Student: The target is a hydrolase from Coprobacillaceae, with this sequence: MFLIISPVYLTGAHQNTDELKIIYNQIAKKEKSINACSLDGQAVYTWGYPTTKGRILVTGDAYKNLIPTGHAAIVYSQNRVVEALSNGVVTGKNDWNKSKNTCWGLYVTDVTENQAKKVADWCYSQRGKPYNIKYYDVNTRSKFYCSQLVWAGFKDKYNVDLNTSQYGAAVHPLELVSSDKTMILYKR

The starting minibinder is: MTIKAIFANSKYVYFRYGGRIFRFPAGMRFTAEAVKREAKKDFDVPPSIDYEKFARALRRFRRRR

Here is the predicted structure of the unmutated complex.
């Protein structure tokens, strides 16, 4: 393991573990805070699985060997999402309550419903662009990874920055859940 | 339809009603006209609901808090 260890390798391995713990703790805090405000004393949410255009879906399930701890998409319609997959930006099924082991449904608090719809349309207009494996290269708009696509839509259209900076410039899918600009409406 | 308060900050209070999320400026008086006006801003076309009933429910909710 050591004698000559690349700073990137050692830092990446260490940061990924510690940063994930921090993000999950932030998510737990957020869930507890939402429950404290609930009139019904319900857990995190009482909303059904999101079918409204412009909601965000996040899973903690691994996405191939590309992002081992998460994937993200934006709801485009009742039965479709827009997502960046290894084969590019595409539409997919809005069935994450059934097809994923974990799922959060998010509402972005700093935009109107109409603005969230327009972000989904912007993400849809990015279809066909290839996957971005350079996760810290978030400024490109010629290629996207899953959470970058969603983040870029809100950042570019309405200057709403969903990144928490826990991974620096890179946008981890779970940072969308812990963001102070999202509300958790659904969790499975 | 029931009202559920779901979130608030210094600018807005957020309510679930009729399967939708509505937001209103903090401190706004809940009249049917004002509620519909704010819904127009959020949705472009105000949702087709009974705004008198919604406004009365919002006022009842505020009084009980």
């Amino acid at each position: 393991m050591f004698l000559i260890i690349s700073p990137v390798y050692l830092t990446g391995a260490h940061q990924n573990t510690d940063e994930l713990k921090i993000i999950y703790n932030q998510i737990a805090k957020k869930e507890k805070s939402i429950n404290a405000c609930s009139l019904d004393g319900q857990a995190v949410y009482t909303w059904g699985y999101p079918t409204t255009k412009g909601r965000i879906l996040v899973t903690g399930d691994a996405y191939k060997n590309l992002i081992p701890t998460g994937h993200a998409a934006i709801v485009y319609s009742q039965n479709r999402v827009v997502e960046a997959l290894s084969n590019g930006v595409v539409t997919g099924k809005n069935d994450w309550n059934k097809s994923k082991n974990t799922c959060w449904g998010l509402y972005v608090t700093d935009v109107t419903e109409n603005q969230a719809k327009k972000v989904a349309d912007w993400c849809y207009s990015q279809r066909g662009k290839p996957y971005n494996i350079k996760y810290y290269d978030v400024n490109t708009r010629s290629k996207f990874y899953c959470s970058q696509l969603v983040w870029a839509g809100f950042k570019d259209k309405y200057n709403v920055d969903l990144n928490t900076s826990q991974y620096g410039a890179a946008v981890h899918p779970l940072e969308l859940v812990s963001s102070d600009k999202t509300m958790i409406l659904y969790k499975r | 339809m029931t009202i559920k308060a779901i979130f608030a900050n210094s600018k807005y209070v957020y309510f679930r009603y009729g399967g939708r999320i509505f937001r209103f400026p903090a401190g706004m008086r809940f009249t049917a006209e004002a509620v519909k006006r704010e819904a127009k801003k959020d949705f472009d076309v105000p949702p087709s609901i009974d705004y008198e009933k919604f406004a009365r429910a919002l006022r009842r909710f505020r009084r009980r808090r």

Tutor: All the structures and binding effects here are computed, and would need experiments to confirm them.

Student: The first round is R20W+F43K. The binder's R20, on strand 3, grazes the target's W47, and its F43, on helix 1, rests against the target's E113. Does the pair reduce affinity?

Tutor: Yes, it is predicted to, and no reliable pose emerges. A bulky ring arrives at one site while another becomes a charged chain, so either could be responsible. The starting design remains the current lead.

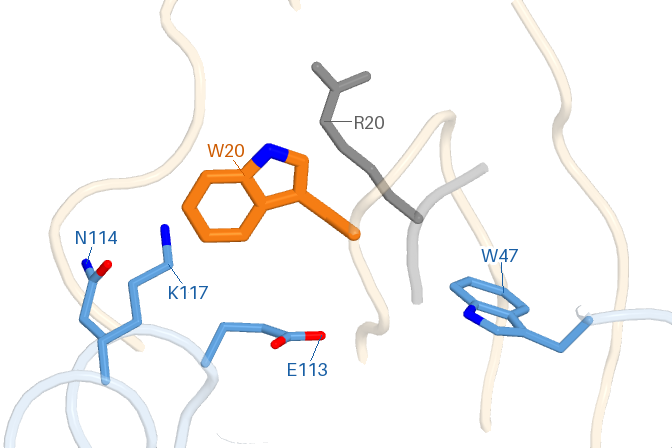
R20W is shown near the target's W47, E113, N114 and K117, with the old side chain gray, the new one orange and target residues blue. In every panel, a dashed line is a polar contact in that particular model; the text follows the consensus of the predictions, so the two can differ.

Student: On strand 2, Y14 lies against the target's Y107 and hydrogen-bonds to its T109 backbone. Should Y14F be avoided?

Tutor: Not necessarily; it is predicted to be about neutral. F14 loses the hydrogen bond but touches the target's Y107, T109 and M183, suggesting that the ring matters more than the hydroxyl. The current lead keeps Y14.

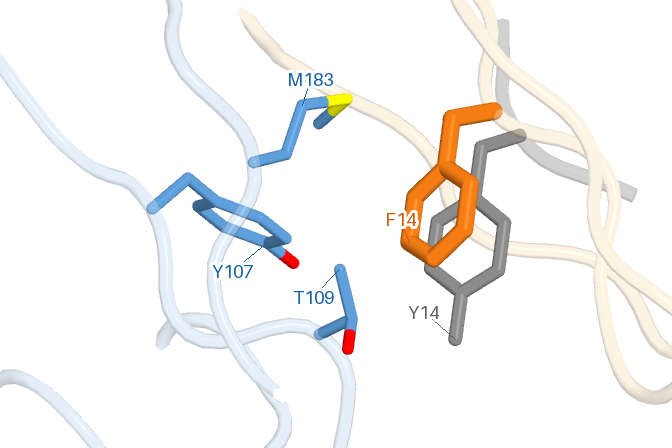
Y14F is shown with the target's Y107, T109 and M183.

Student: The binder's loop residue D44 touches and hydrogen-bonds to the target's N114. How does D44N compare with the current lead?

Tutor: Its predicted affinity falls short, and its placement is uncertain, so we keep D44. Asparagine is similar in size and can still hydrogen-bond, so the negative charge may be what helps.

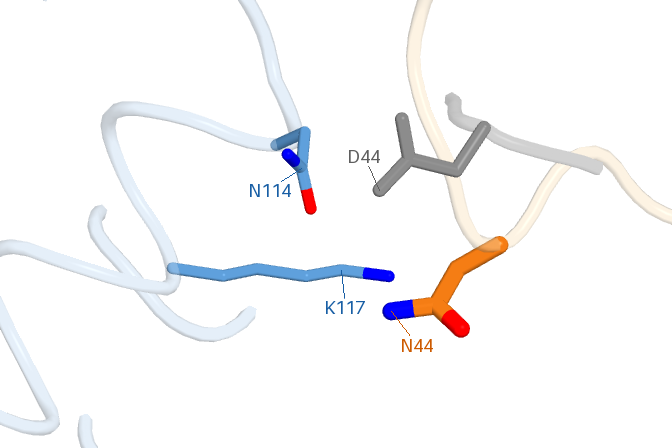
D44N, laid onto the earlier design's pose, is shown with the target's N114 and K117.

Student: R23, on strand 3, brushes the target's loop from T109 to T112. D42, on helix 1, makes backbone-to-backbone hydrogen bonds with the target's E113 and N114. What's the verdict on R23E+D42S?

Tutor: Unfavorable: much weaker predicted binding, with no dependable pose. E23 could be repelled by the target's D110, but the effect of S42 can't be separated out. Neither is kept.

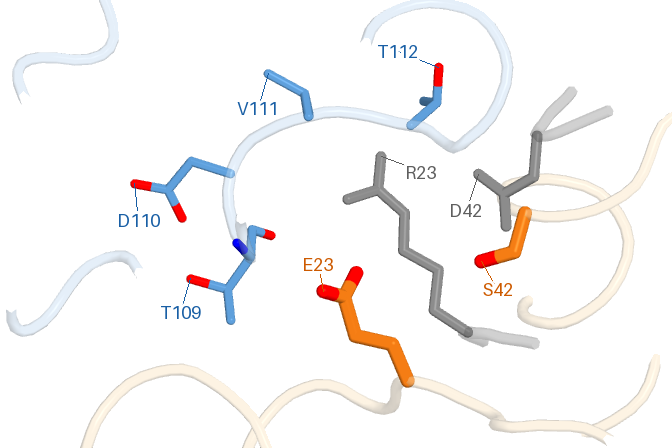
R23E+D42S is shown with the target's T109, D110, V111 and T112.

Student: I21, on strand 3, nestles against the target's W47, Y107 and L185. Is I21G worth pursuing?

Tutor: No, it is predicted to bind far worse and finds no convincing pose. Glycine probably leaves that hydrophobic patch uncovered, and may loosen the strand too.

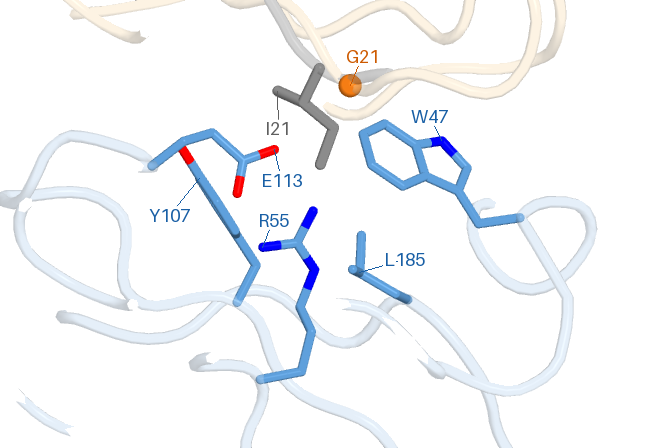
I21G is shown with the target's W47, R55, Y107, E113 and L185.

Student: K4, on strand 1, forms a salt bridge with the target's D40, while R23 skims the target's T109 to T112. Does K4Q+R23L reduce affinity?

Tutor: Yes, sharply in the prediction, and the pose is unresolved. Each mutation removes a positive charge near an acidic target residue, which may matter, but neither can be singled out.

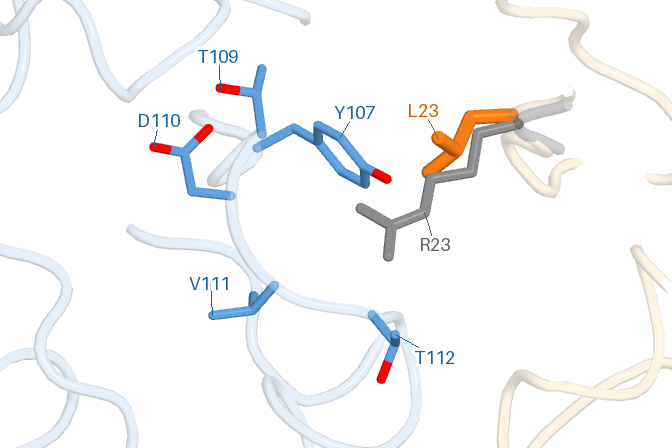
R23L, laid onto the earlier design's pose, is shown with the target's Y107 and T109 to T112.

Student: F7, on strand 1, sits against the target's T109 and M183, and R20 just reaches the target's W47. Should F7R+R20M be avoided?

Tutor: No, it boosts predicted binding and becomes the current lead. R7 keeps those contacts and adds hydrogen bonds to the target's backbone at D180 and T182, while M20 makes no lasting contact. The binder's A5 now meets the target's L39, and K4 loses its salt bridge. Arginine's long stem and polar tip may suit this spot, though the gain belongs to the pair.

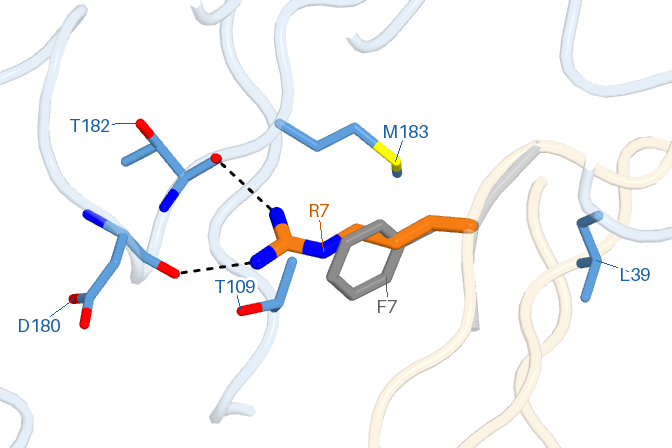
F7R is shown with the target's L39, T109, D180, T182 and M183.

Student: R16, on strand 2, leans on the target's W47 and hydrogen-bonds to its T46 backbone. How does R16M compare with the current lead?

Tutor: It falls far short in predicted affinity, with no trustworthy pose. Methionine could in principle lie against tryptophan too, and there are no new contacts to explain the drop.

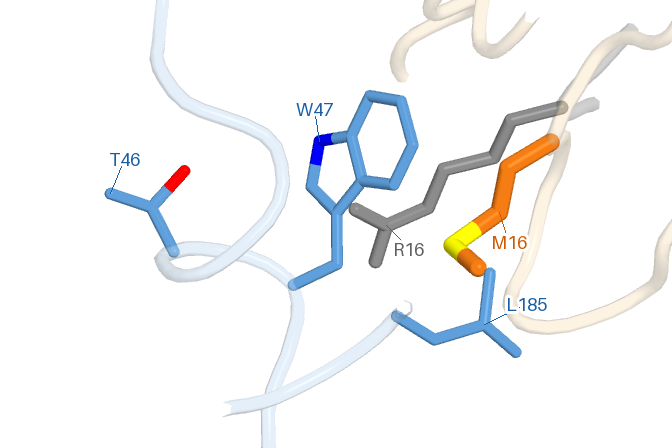
R16M is shown with the target's T46, W47 and L185.

Student: What's the verdict on R16N, replacing the same arginine beside the target's T46 and W47?

Tutor: Unfavorable: much weaker predicted binding, again without a settled pose. Short, polar asparagine may cover W47 poorly. R16 stays for this round.

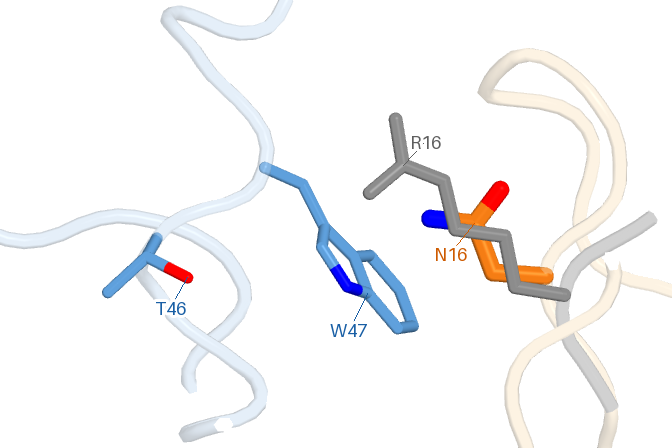
R16N is shown with the target's T46 and W47.

Student: Back to I21, against the target's W47, Y107 and L185. Is I21V worth pursuing?

Tutor: No, it is predicted to bind far worse, with no reliable placement. Valine is only one carbon smaller and suits strands well. Together with glycine, this suggests the patch needs isoleucine's full reach.

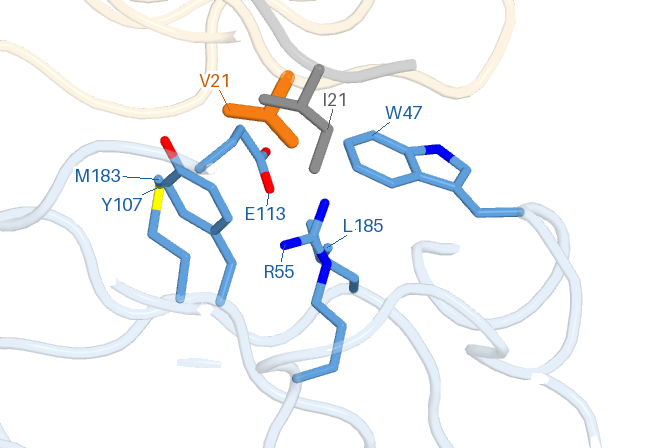
I21V is shown with the target's W47, R55, Y107, E113, M183 and L185.

Student: In the current lead, R23 hydrogen-bonds to the target's backbone at T109 and V111 and touches its T112. F43 still rests on the target's E113. Does R23L+F43L reduce affinity?

Tutor: Yes, the predicted loss is large and the pose uncertain. Leucine's side chain cannot make those hydrogen bonds, but losing the ring at position 43 could also account for the result.

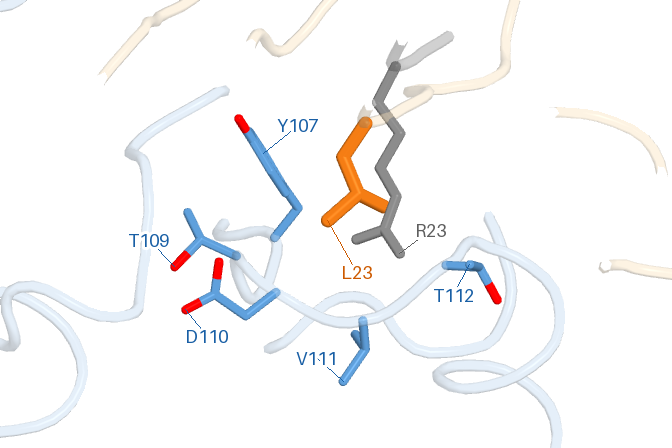
R23L is shown with the target's Y107 and T109 to T112.

Student: I6, on strand 1, presses against the target's W47 and M183. Should I6S be avoided?

Tutor: No, it greatly boosts predicted binding and becomes the current lead. S6 touches only W47. The binder's K4 reaches W47 too, while A5 and R7 form backbone-to-backbone hydrogen bonds with the target's L39 and C37, respectively. R7 gives up the target's T109, T182 and M183. A smaller side chain may let strand 1 settle closer to the target.

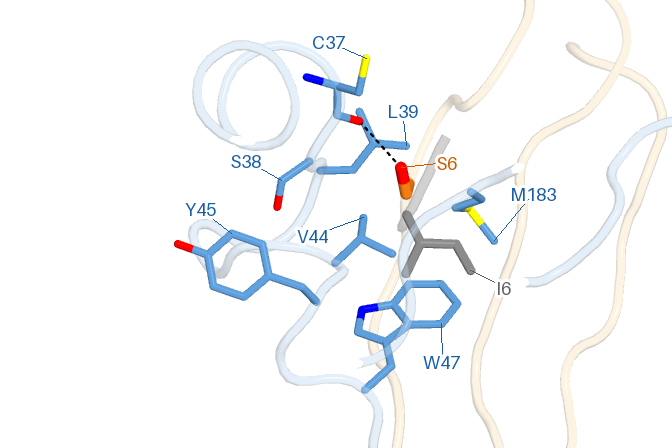
I6S is shown with the target's C37, S38, L39, V44, Y45, W47 and M183.

Student: How does F43I, replacing the ring against the target's E113, compare with the current lead?

Tutor: It falls far short in predicted affinity. I43 still touches E113, but the binder's D44 leaves the target's N114, and R7 loses its bond to the target's C37. The branched side chain may seat this region differently from a flat ring.

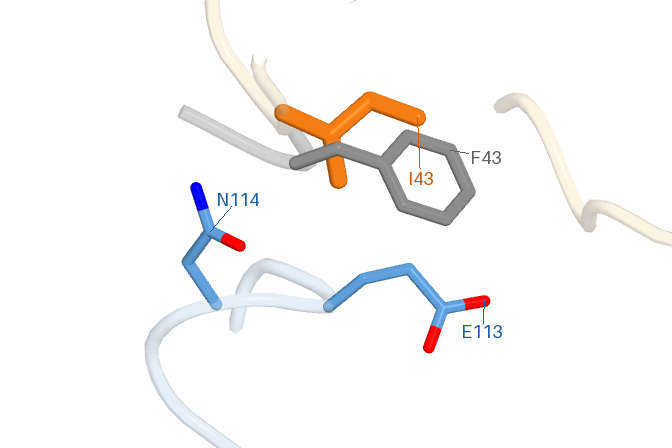
F43I is shown with the target's E113 and N114.

Student: R16 now lies against the target's W47 and hydrogen-bonds to that residue's backbone. What's the verdict on R16K?

Tutor: Indifferent: no real change in predicted binding. K16 makes the same contacts, presumably because it also has a long stem and a hydrogen-bonding tip. The current lead is unchanged.

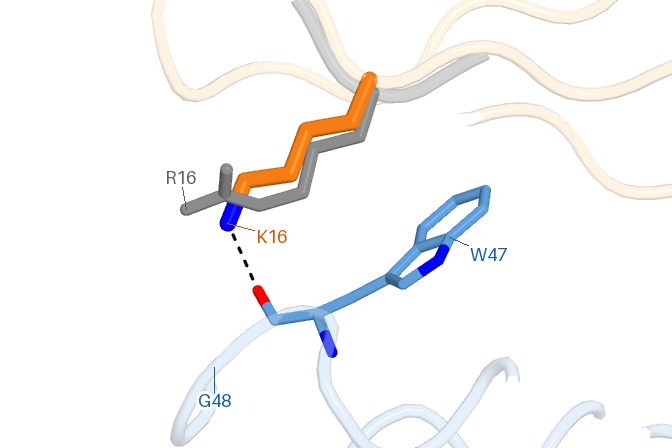
R16K is shown with the target's W47 and G48.

Student: Is R16L worth pursuing, at that same contact with the target's W47?

Tutor: Yes, it is predicted to bind better and becomes the current lead. L16 rests on W47 without the hydrogen bond. The binder's A5 moves from the target's L39 to W47, R7 gains the target's I34 and W47, and K4 lets go of W47. Leucine's shape may fit the tryptophan well. Hydrophobicity alone is a doubtful explanation, since methionine fares badly, although that comparison comes before I6S.

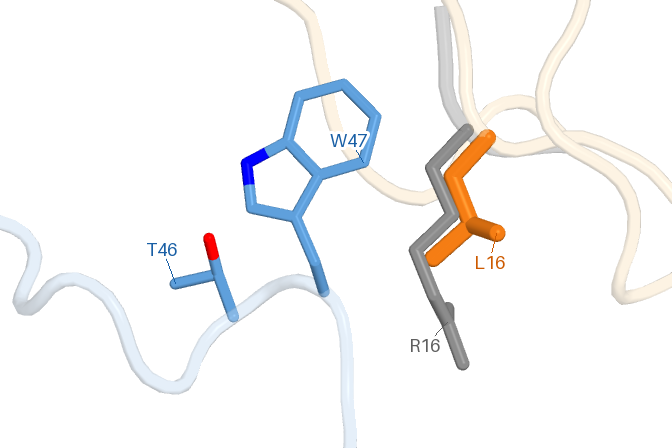
R16L is shown with the target's T46 and W47.

Student: F43 still sits on the target's E113. Does F43L by itself reduce affinity?

Tutor: Yes, it reduces predicted affinity greatly. L43 keeps that contact and the binder's Y14 gains a hydrogen bond to the target's T109 backbone, but D44 again leaves the target's N114. The ring may help position its neighbor.

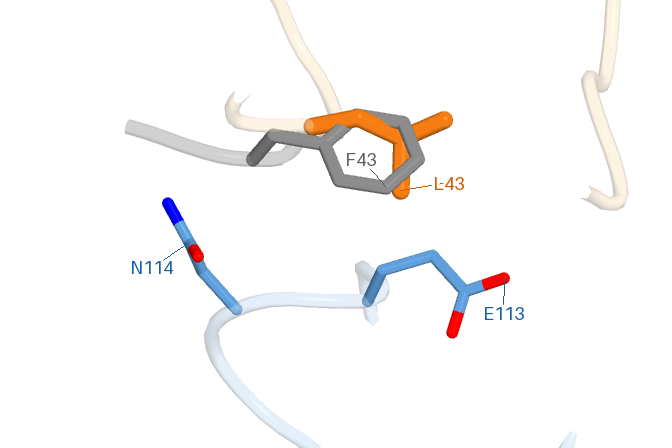
F43L is shown with the target's E113 and N114.

Student: With L16 now in place, should F43I be avoided at that E113 contact?

Tutor: Yes, predicted binding drops steeply here too. I43 touches E113, the binder's Y14 bonds to the target's T109, and D42 reaches the target's T112, yet D44 loses N114. Both aliphatic replacements share that loss, which suggests phenylalanine's shape matters.

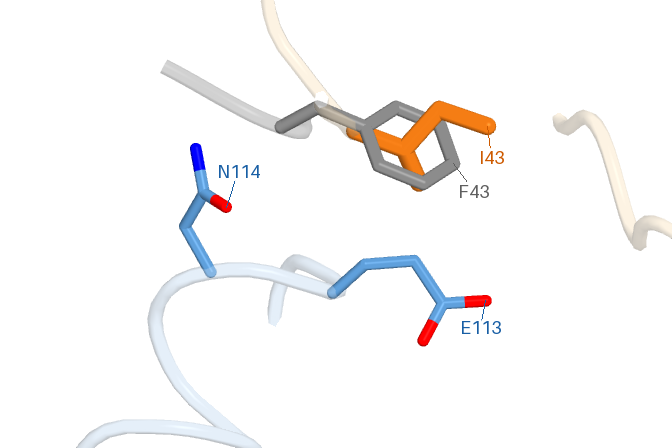
F43I in the L16 design is shown with the target's E113 and N114.

Student: A5, on strand 1, is tucked against the target's W47. How does A5S compare with the current lead?

Tutor: It falls short in predicted affinity, so A5 stays. S5 hardly reaches W47. The binder's K4 and S6 take up contact with that tryptophan, while R7 loses the target's I34, W47 and M183. A hydroxyl may suit this nonpolar contact less well than a methyl group, shifting the strand.

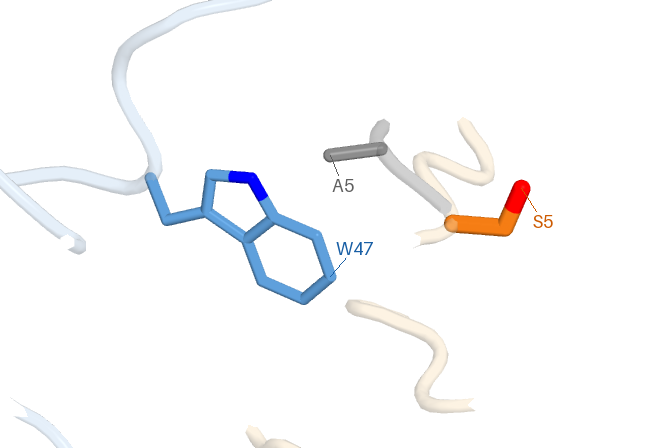
A5S is shown with the target's W47, with the old binder laid onto the new pose.

Student: Which design comes out best?

Tutor: The one carrying I6S+F7R+R16L+R20M, which has a confidently modelled interface and is predicted to bind far better than the start. Its sequence is: MTIKASRANSKYVYFLYGGMIFRFPAGMRFTAEAVKREAKKDFDVPPSIDYEKFARALRRFRRRR

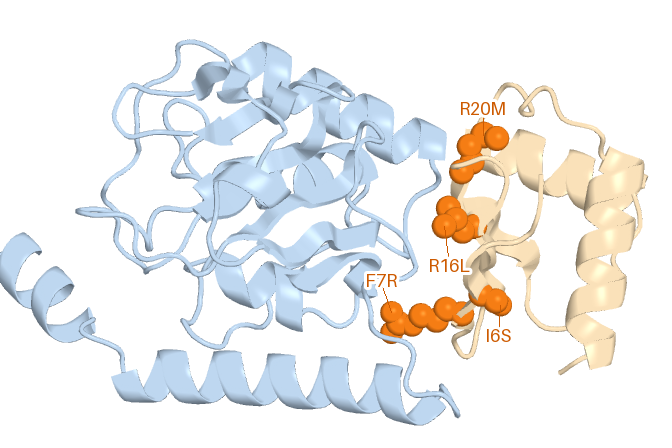
The final complex is shown with the target pale blue, the binder pale orange and the side chains that differ from the start as orange spheres.

Student: What does this target want from a binder?

Tutor: The predictions favor close coverage of the target's W47, which the binder's A5, R7, Y14, L16 and I21 all touch. That means a small nonpolar residue at 5, an aromatic ring at 14 that also meets the target's Y107, T109 and M183, and isoleucine at 21, reaching Y107 and L185. Leucine does best at 16, with arginine and lysine workable. Serine is strongly favored over isoleucine at 6, while arginine at 7 is supported only in combination with M20.

Beside this patch, the predictions favor the binder's D42 backbone bonding to the target's E113 and N114, phenylalanine at 43 and aspartate at 44. R23 bonds to the target's T109 and V111 backbone and seems worth keeping, though it is never changed alone.

They argue against shrinking I21, replacing F43 with an aliphatic side chain, and putting asparagine at 44 or serine at 5. Methionine and asparagine at 16 also look poor, at least while I6 is present.